# Tuning an antibody Fv against the ISSpnII transposase

The starting design is an antibody Fv that sits across a mostly helical surface of the ISSpnII transposase from Streptococcus downei MFe28. The target sequence may represent just one domain of that protein.

Target sequence: MKFTQKMLSELKQAQKDSFLSRFHRRIQAVYFRAQKKTYKEIKELLDLPHDTVWRLVKMYEKEGLSALITEIEAVADALT

Starting design: VH: EVKLVESEGGLVQPGSSMKFSCTASGFTFSDYWMAWVRQVPGKGLEWVANINKDGDYIDYLDSLKSRFIISRDNAKNILYLQMSSLKSEDTATYYCARTDGGTTMDYWGQGTTLTVSS VL: DIVMTQSQKFMSTSVGDRVSVTCKASQNIRFLLAWYQQKPGQSPKALIYSGSNRDSGVPDRFTGSGSGTDFTLTINNVQSEDLAYFCQQYYSKRATFGGGTKLEIK

Folding the sequences together gives this model.
């Protein structure tokens, strides 16, 4: 996936938003991928399952930032 | 320079079908999501459909999903909208739009007008 | 669907004025709001994304603010063209737009 500068700015803004704090690990996973960290590096940095990191990046690729910050019961609970 | 050019519009009768195309230039078409948005004269904008880079994710306005088909040809840099069972309420100017990060539209075509009238 | 309301359909103003266009969402959309400008007979042009970030080439006289449900586009030094402004939420994958606000410039 190619990340534009607009995408990077949006991900940064989301990481700083206190109302999005429960989603920050999800946002950080995608942000680190946008900075070209490997899935292995992101898994270790954030203590996330590898399939979770891959799935978050795929969700972002298909639906944008809103996919990361929407309260989808199963996924949101798993990351809190 | 980013440029999006919609095909010529038309006047059709209710129940007809029509296909719009949008030719893209000035950017790598296959790197971007694309959308169709329509504007009824004197009224606001309405999102119609979007399609991701590869065409493997597509979403529609619920009321249109049975009648409208969005598709893309990345080899030719063309976005399509196939419209069937047209109704008078489909009368609008249709815009091809490039999306950045999902549903924001950073570049729009000049628009093409569909009129559905008996 | 998330309803976007621009309660002011028309606003009278003069060249050089400061004007504020408002947009209200029917639910919390965080900061995921865009603003567009449309001139008569033309297609929309992107102005603001993420509530407050200007798109490339947009002059700093355009300022976006707000989050949650209440958003404002502030236009400083209004210029002499009939212009319409639309907000759009993208919190939902199903984008929706406000009805638009047209400036009547004297």
């Amino acid at each position: 996936m190619k990340f534009t500068q607009k995408m990077l700015s949006e991900l940064k803004q989301a990481q700083k938003d206190s109302f999005l704090s429960r989603f920050h690990r999800r946002i950080q996973a995608v942000y680190f991928r946008a900075q070209k960290k490997t899935y292995k590096e992101i898994k270790e940095l954030l203590d996330l399952p590898h399939d979770t990191v891959w799935r978050l990046v795929k969700m972002y690729e298909k639906e944008g930032l809103s996919a990361l910050i929407t309260e989808i019961e199963a996924v949101a609970d798993a990351l809190t | 320079e980013v440029k999006l050019v919609e095909s010529e519009g038309g006047l059709v009768q209710p129940g007809s079908s029509m296909k719009f195309s949008c030719t893209a230039s000035g950017f790598t078409f296959s790197d971007y999501w694309m959308a169709w948005v329509r504007q009824v004269p004197g009224k606001g904008l309405e999102w119609v459909a979007n399609i991701n880079k590869d065409g493997d994710y597509i979403d529609y306005l619920d009321s249109l999903k049975s009648r409208f088909i969005i598709s893309r040809d990345n080899a030719k840099n063309i976005l399509y909208l196939q419209m069937s069972s047209l109704k008078s309420e489909d009368t609008a100017t249709y815009y091809c739009a490039r999306t950045d990060g999902g549903t924001t539209m950073d570049y729009w075509g000049q628009g093409t007008t569909l009129t559905v009238s008996s | 669907d998330i309803v976007m309301t621009q309660s002011q359909k028309f606003m009278s103003t003069s060249v050089g004025d400061r004007v504020s266009v408002t947009c209200k969402a029917s639910q919390n959309i965080r900061f995921l709001l865009a603003w567009y400008q449309q001139k008569p007979g033309q297609s929309p042009k992107a102005l603001i994304y993420s509530g407050s970030n200007r798109d490339s080439g947009v002059p700093d006289r355009f300022t976006g603010s707000g989050s949650g449900t209440d958003f404002t586009l502030t236009i400083n030094n209004v210029q002499s063209e009939d212009l319409a402004y639309f907000c759009q939420q993208y919190y939902s994958k199903r984008a929706t737009f406000g009805g638009g606000t047209k400036l009547e410039i004297k």

All structures and binding effects described here are predicted by computation, not measured in a laboratory. Residues are numbered sequentially along each chain, not by an antibody scheme.

Near the target's N-terminus, heavy D31 forms a salt bridge with target K2, heavy D100 hydrogen-bonds to target T4, and light D55 pairs with target K6. Light F31 lies against target E10, Q13, A14, L20 and L65, while heavy W33, heavy Y57 and light K93 meet the charged stretch from target E61 to E63. Each trial alters the parent sequence, meaning the best design so far.

## Trial 1: light Y49M

Can methionine stand in for this framework tyrosine?

Prediction: Computed binding goes down with light Y49M. The tyrosine rests against target K6, which methionine hardly reaches. A flat ring probably supports the lysine's hydrocarbon stem better than a flexible chain does. Tyrosine stays.

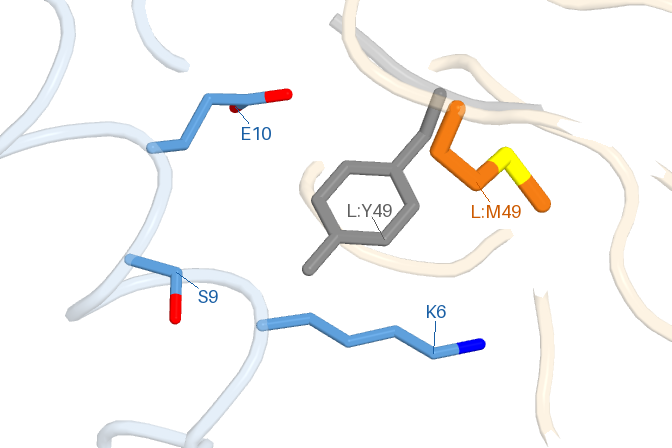
Light Y49M, with the old side chain in gray, the new one in orange, and target K6, S9 and E10 in blue. These views use one predicted model apiece and draw its polar contacts as dashes; the discussion ignores those that don't recur across predictions.

## Trial 2: heavy K53Y / light Y91F

What happens when CDR-H2 trades a lysine for tyrosine and CDR-L3 sheds a hydroxyl?

Prediction: The pair is predicted to strengthen binding greatly. Heavy K53 only grazes target M1 and K2, whereas tyrosine packs against target M1 and E61. Light F91 keeps the backbone hydrogen bond to target S66 and shifts its packing from target I69 to S66. Light S50 loses its backbone bond to target Q13.

The added heavy-chain packing is a plausible cause, though neither change is tested alone. Both enter the parent sequence.

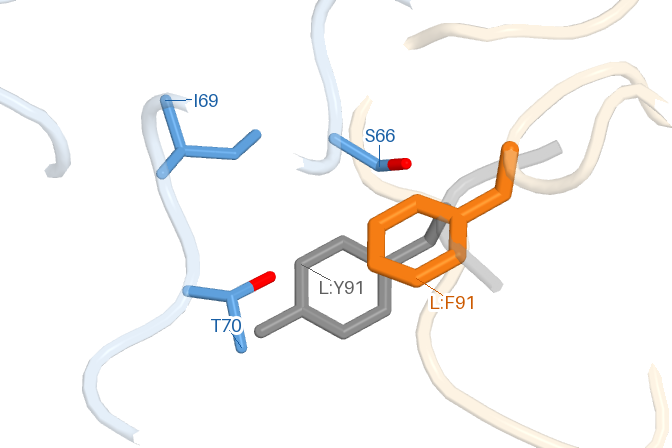
Light Y91F beside target S66, I69 and T70.

## Trial 3: heavy D100L / light L32M

Does the interface suit leucine in CDR-H3 and methionine in CDR-L1?

Prediction: This variant scores far below the parent sequence and is dropped. Leucine still touches target K6 but cannot make the aspartate's hydrogen bond to target T4. Light M32 reaches target I69 as well as L65. Although contacts form elsewhere, light F91 loses its bond to target S66 and light K93 its bond to the backbone of target E61. The lost hydrogen bonds may outweigh the gains.

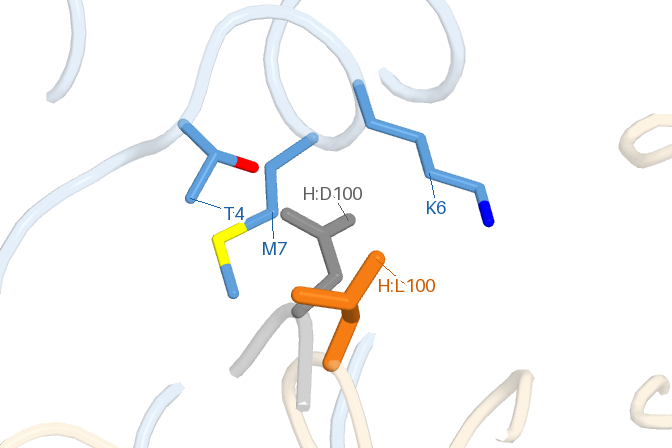
Heavy D100L with target T4, K6 and M7.

## Trial 4: light R30S / light K93Q

What if positive residues in CDR-L1 and CDR-L3 become neutral and polar?

Prediction: The changes are computed to be unfavorable. Light S30 stays against target L20 and adds a hydrogen bond to target D17. Light Q93 bonds to target S66 and the E63 backbone, but gives up the lysine's hold on target E61 and K62. Packing on target M1, K2 and L65 also thins, so the new bonds apparently fail to repay the losses. Neither change is kept.

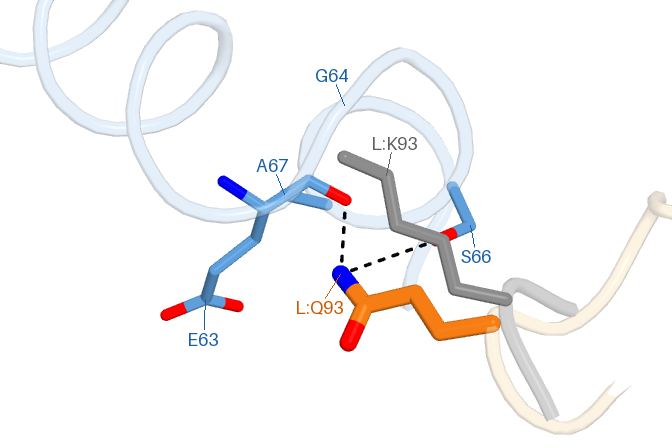
Light K93Q near target E63, G64 and S66, with the old binder laid onto the new pose.

## Trial 5: light S50I / light N53Y

How do bulkier side chains fare in CDR-L2?

Prediction: Computed binding stays about level. Isoleucine replaces the serine's hydrogen bond to target E10 with packing across target S9, E10 and Q13. Light Y53 leans on target S9 and bonds to Q13, both of which asparagine only brushes. Meanwhile, light Y90 loses its bond to target E10. Gains and losses seem to cancel, and the parent sequence stands.

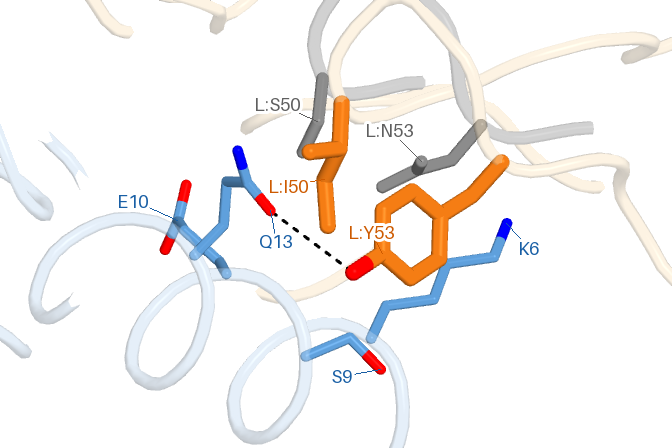
Light S50I / light N53Y facing target K6, S9, E10 and Q13.

## Trial 6: heavy Y57D / light S50H

What follows from aspartate in CDR-H2 and histidine in CDR-L2?

Prediction: The pair scores about the same as the parent sequence and is not adopted. At heavy position 57, packing against target K62 becomes a salt bridge. Light H50 contacts target S9 and E10 and bonds to the backbone of target K6 and E10, while light Y90 lets go of target E10. This looks like another even exchange.

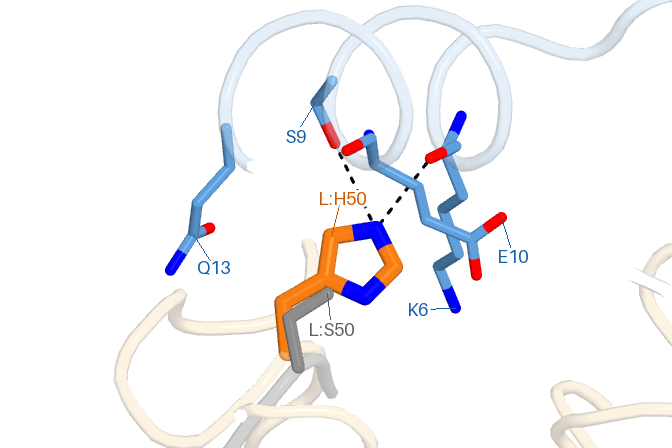
Light S50H alongside target K6, S9, E10 and Q13.

## Trial 7: light S50P

How does proline do at the same CDR-L2 position?

Prediction: Light S50P is predicted to weaken binding sharply. Proline loses the serine's bond to target E10 and only skims target Q13. Light Y90 also disengages from target E10, but that happens with histidine too. The likely difference is that proline offers no replacement contacts, and its rigid ring may strain the loop. Serine remains.

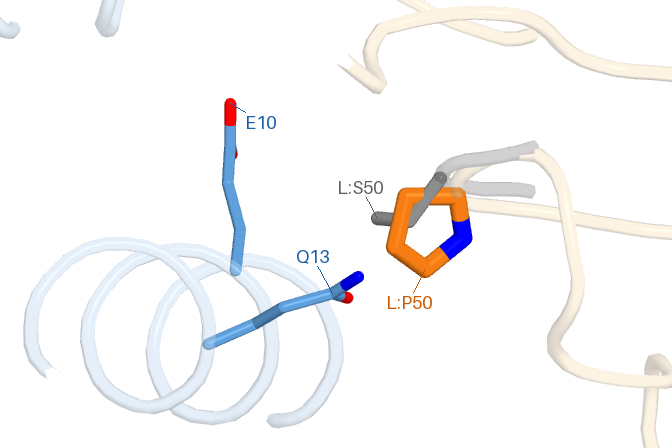
Light S50P near target E10 and Q13.

## Trial 8: heavy Y53F / light L32F

What does phenylalanine do in both CDR-H2 and CDR-L1?

Prediction: Computed binding goes down steeply. Without the hydroxyl, heavy F53 still touches target M1 but leaves E61. Light F32 adds target I69 to its contact with L65, while neighboring light F31 comes off target L65. Either the missing hydroxyl or crowding in CDR-L1 could be responsible, and both changes are discarded.

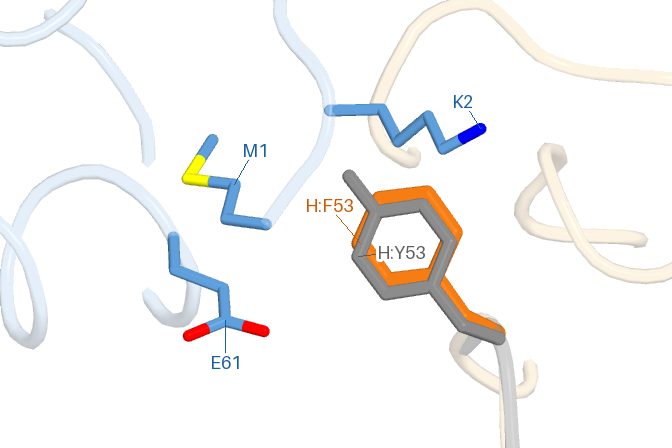
Heavy Y53F with target M1, K2 and E61.

## Trial 9: heavy D100N

What if this CDR-H3 aspartate keeps its shape but loses its charge?

Prediction: Heavy D100N scores above the parent sequence and is carried forward. Asparagine preserves the hydrogen bond to target T4 and the packing on target T4 and K6, and light R30 gains contact with target I69. A neutral amide appears to suit this site despite the nearby lysine, though the unchanged local contacts do not show why.

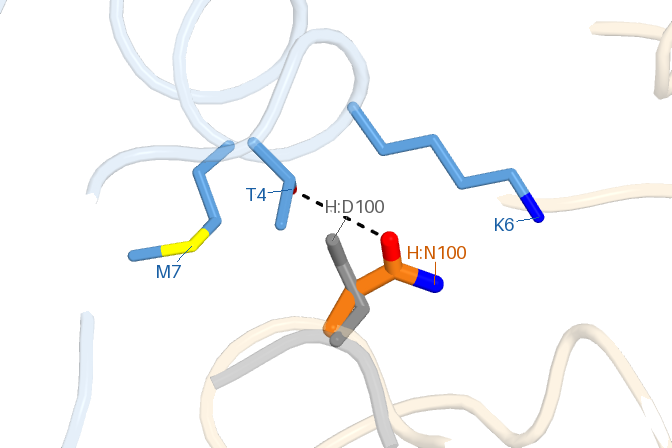
Heavy D100N beside target T4, K6 and M7.

## Trial 10: heavy D31G / light Y49R

How does the design respond to glycine in CDR-H1 and arginine in the light framework?

Prediction: The combination is computed to be highly unfavorable and is set aside. In the parent sequence, heavy D31 forms a salt bridge with target K2 and light Y49 supports target K6. The variant cannot be placed reliably on the target, so its contacts are unknown. Removing a negative charge near one lysine and adding a positive charge near another could both be costly.

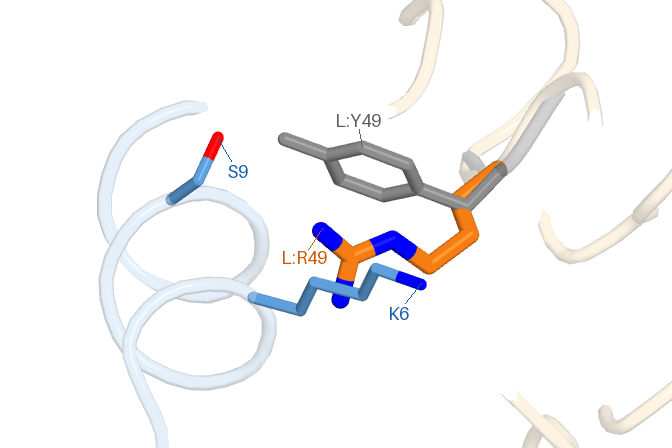
Light Y49R near target K6 and S9, with the variant laid onto the earlier design's pose.

## Trial 11: light K93N

Can a short amide replace the CDR-L3 lysine?

Prediction: With light K93N, computed binding goes far down. Asparagine retains contact with target E63 but loses the packing on target K62 and the bond to the E61 backbone. Glutamine loses these same contacts in trial 4, suggesting that lysine's reach and charged tip matter along this acidic stretch. Lysine is retained.

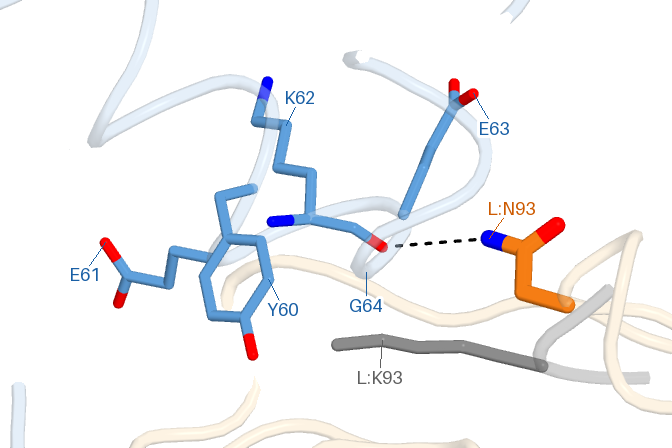
Light K93N along target Y60 through G64.

## Trial 12: light S50A / light F91Y

What if CDR-L2 loses a hydroxyl while CDR-L3 returns to tyrosine?

Prediction: Computed binding goes up, and both changes join the parent sequence. Alanine gives up the serine's bond to target E10 but keeps a backbone bond to target Q13, which is present again in the parent sequence. Light Y91 meets target S66 just as phenylalanine does. Light Y49 now packs against target S9 and hydrogen-bonds to it, which may explain the gain, although the two changes cannot be separated.

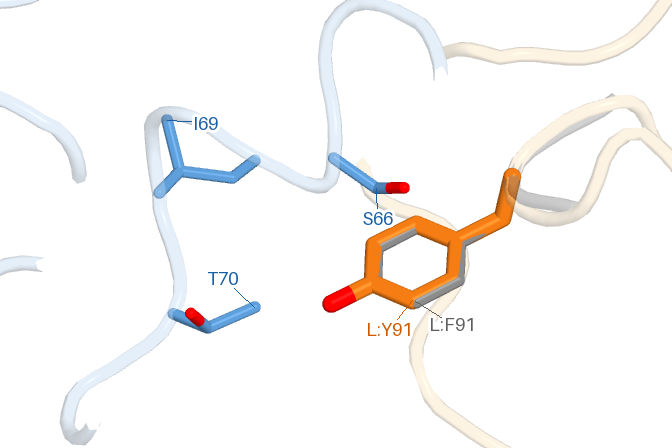
Light F91Y with target S66, I69 and T70.

## Trial 13: heavy W33Y / heavy N100P

What comes of a smaller aromatic ring in CDR-H1 and proline in CDR-H3?

Prediction: Together they are predicted to weaken binding. Heavy Y33 bonds to the backbone of target E61, which the tryptophan by now scarcely touches. Proline, however, forfeits the asparagine's bond to target T4 and its packing on target K6 and M7. That loss probably dominates, and the pair is not kept.

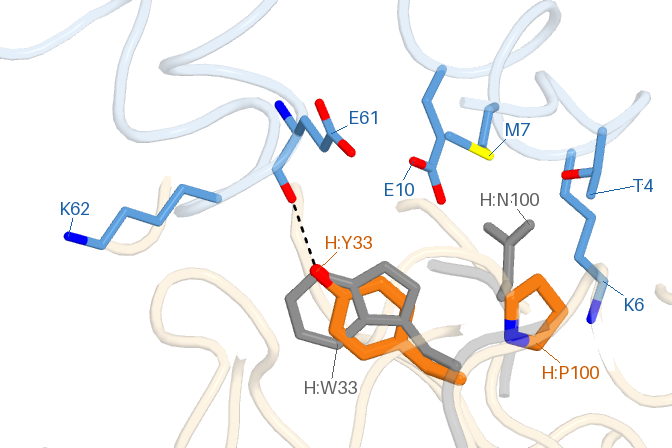
Heavy W33Y / heavy N100P with target T4, K6, M7, E61 and K62.

## Trial 14: heavy G101I / light A50S

What happens when a CDR-H3 glycine gains a branched side chain and serine returns to CDR-L2?

Prediction: The variant scores far below the parent sequence, which stays in place. Isoleucine packs against target M7, where glycine makes little contact, and serine recovers its bond to target E10. Yet heavy N100 loses its packing on target K6, and light Y49 its bond to target S9. The heavy loop may need glycine's small size or flexibility, though serine could share the cost.

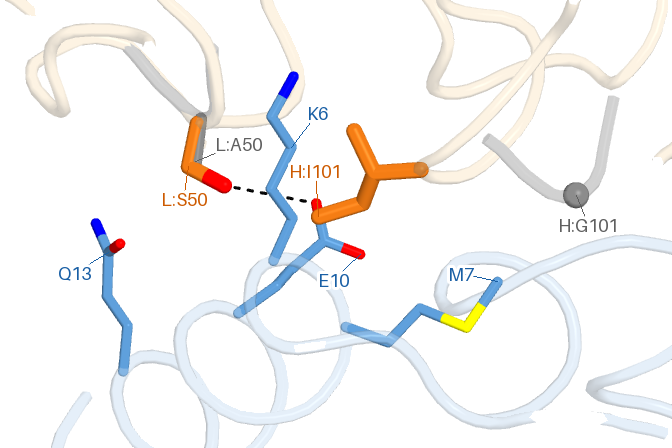
Heavy G101I / light A50S near target K6, M7, E10 and Q13, with the old binder laid onto the new pose.

## Trial 15: light R30T / light L32G

How does CDR-L1 fare with smaller residues?

Prediction: The trimming is computed to be strongly unfavorable. Arginine lies against target L20 and I69, which threonine hardly reaches, and glycine loses the leucine's contact with target L65. The bond from light Y49 to target S9 also disappears. Uncovering the hydrophobic patch is the likely penalty, and neither change is adopted.

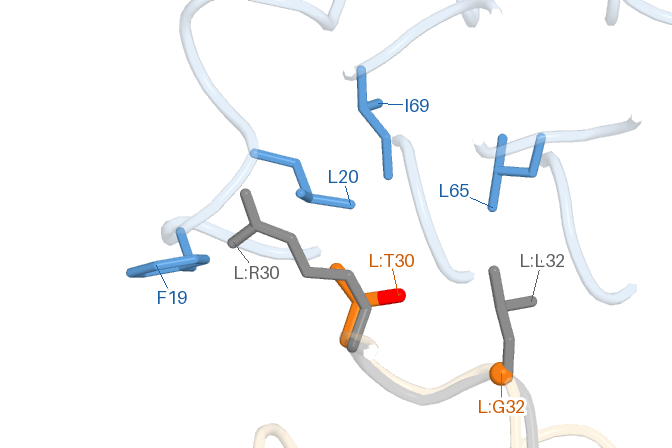
Light R30T / light L32G facing target F19, L20, L65 and I69.

## Trial 16: heavy D31W / heavy T104K

What do tryptophan in CDR-H1 and lysine in CDR-H3 bring?

Prediction: Computed binding goes down. Tryptophan keeps contact with target K2 but cannot form the aspartate's salt bridge. Heavy K104 puts a positive charge close to target K6, which threonine only grazes, and light Y49 loses its bond to target S9. A poorer charge match is a reasonable explanation. The parent sequence is unchanged.

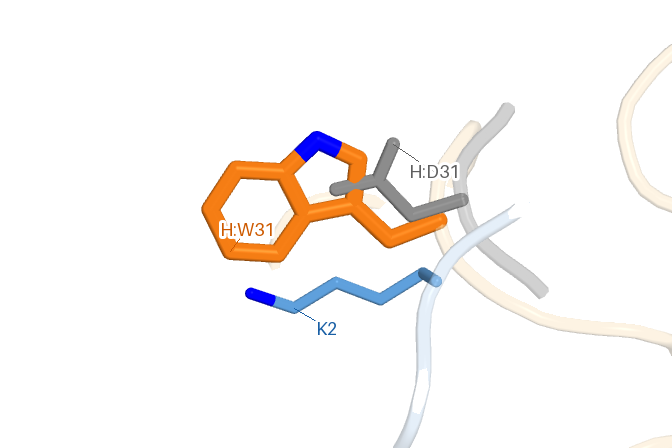
Heavy D31W beside target K2.

## The resulting design

The best design is the one from trial 12, and its computed binding is far above that of the start. It carries heavy K53Y / heavy D100N / light S50A, with light position 91 back at its original tyrosine.

Final design: VH: EVKLVESEGGLVQPGSSMKFSCTASGFTFSDYWMAWVRQVPGKGLEWVANINYDGDYIDYLDSLKSRFIISRDNAKNILYLQMSSLKSEDTATYYCARTNGGTTMDYWGQGTTLTVSS VL: DIVMTQSQKFMSTSVGDRVSVTCKASQNIRFLLAWYQQKPGQSPKALIYAGSNRDSGVPDRFTGSGSGTDFTLTINNVQSEDLAYFCQQYYSKRATFGGGTKLEIK

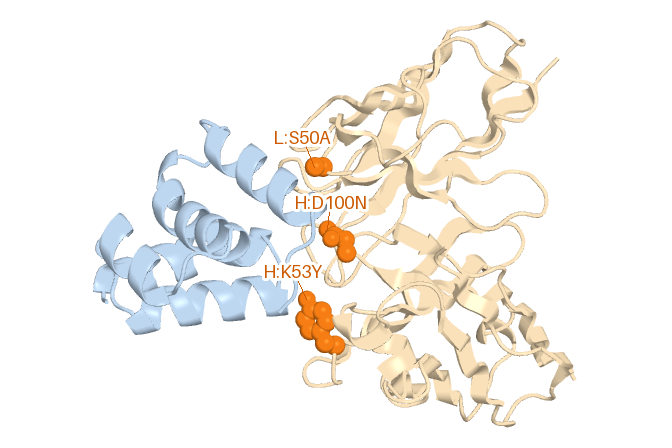
The whole final complex, with the target in pale blue, the binder in pale orange, and side chains that differ from the start as orange spheres.

## What this target wants from a binder

Around the target's N-terminal lysines, the predictions favor acidic partners: heavy D31 for target K2, and light D55 and heavy D106 for target K6. Single changes give the clearest lessons, supporting a neutral amide at heavy 100 to bond with target T4, tyrosine at light 49 against target K6, and lysine at light 93 to reach target E61 through E63.

Paired changes suggest, less firmly, tyrosine at heavy 53 across target M1 and E61, alanine at light 50 and glycine at heavy 101. They also favor keeping light R30, F31 and L32 over the hydrophobic patch of target L20, L65 and I69.

The predictions argue against adding positive charge near target K6, placing proline at light 50, losing the hydrogen bond to target T4, or resizing light L32. Extra contacts often come with losses elsewhere, so each change is best judged across the whole modelled interface.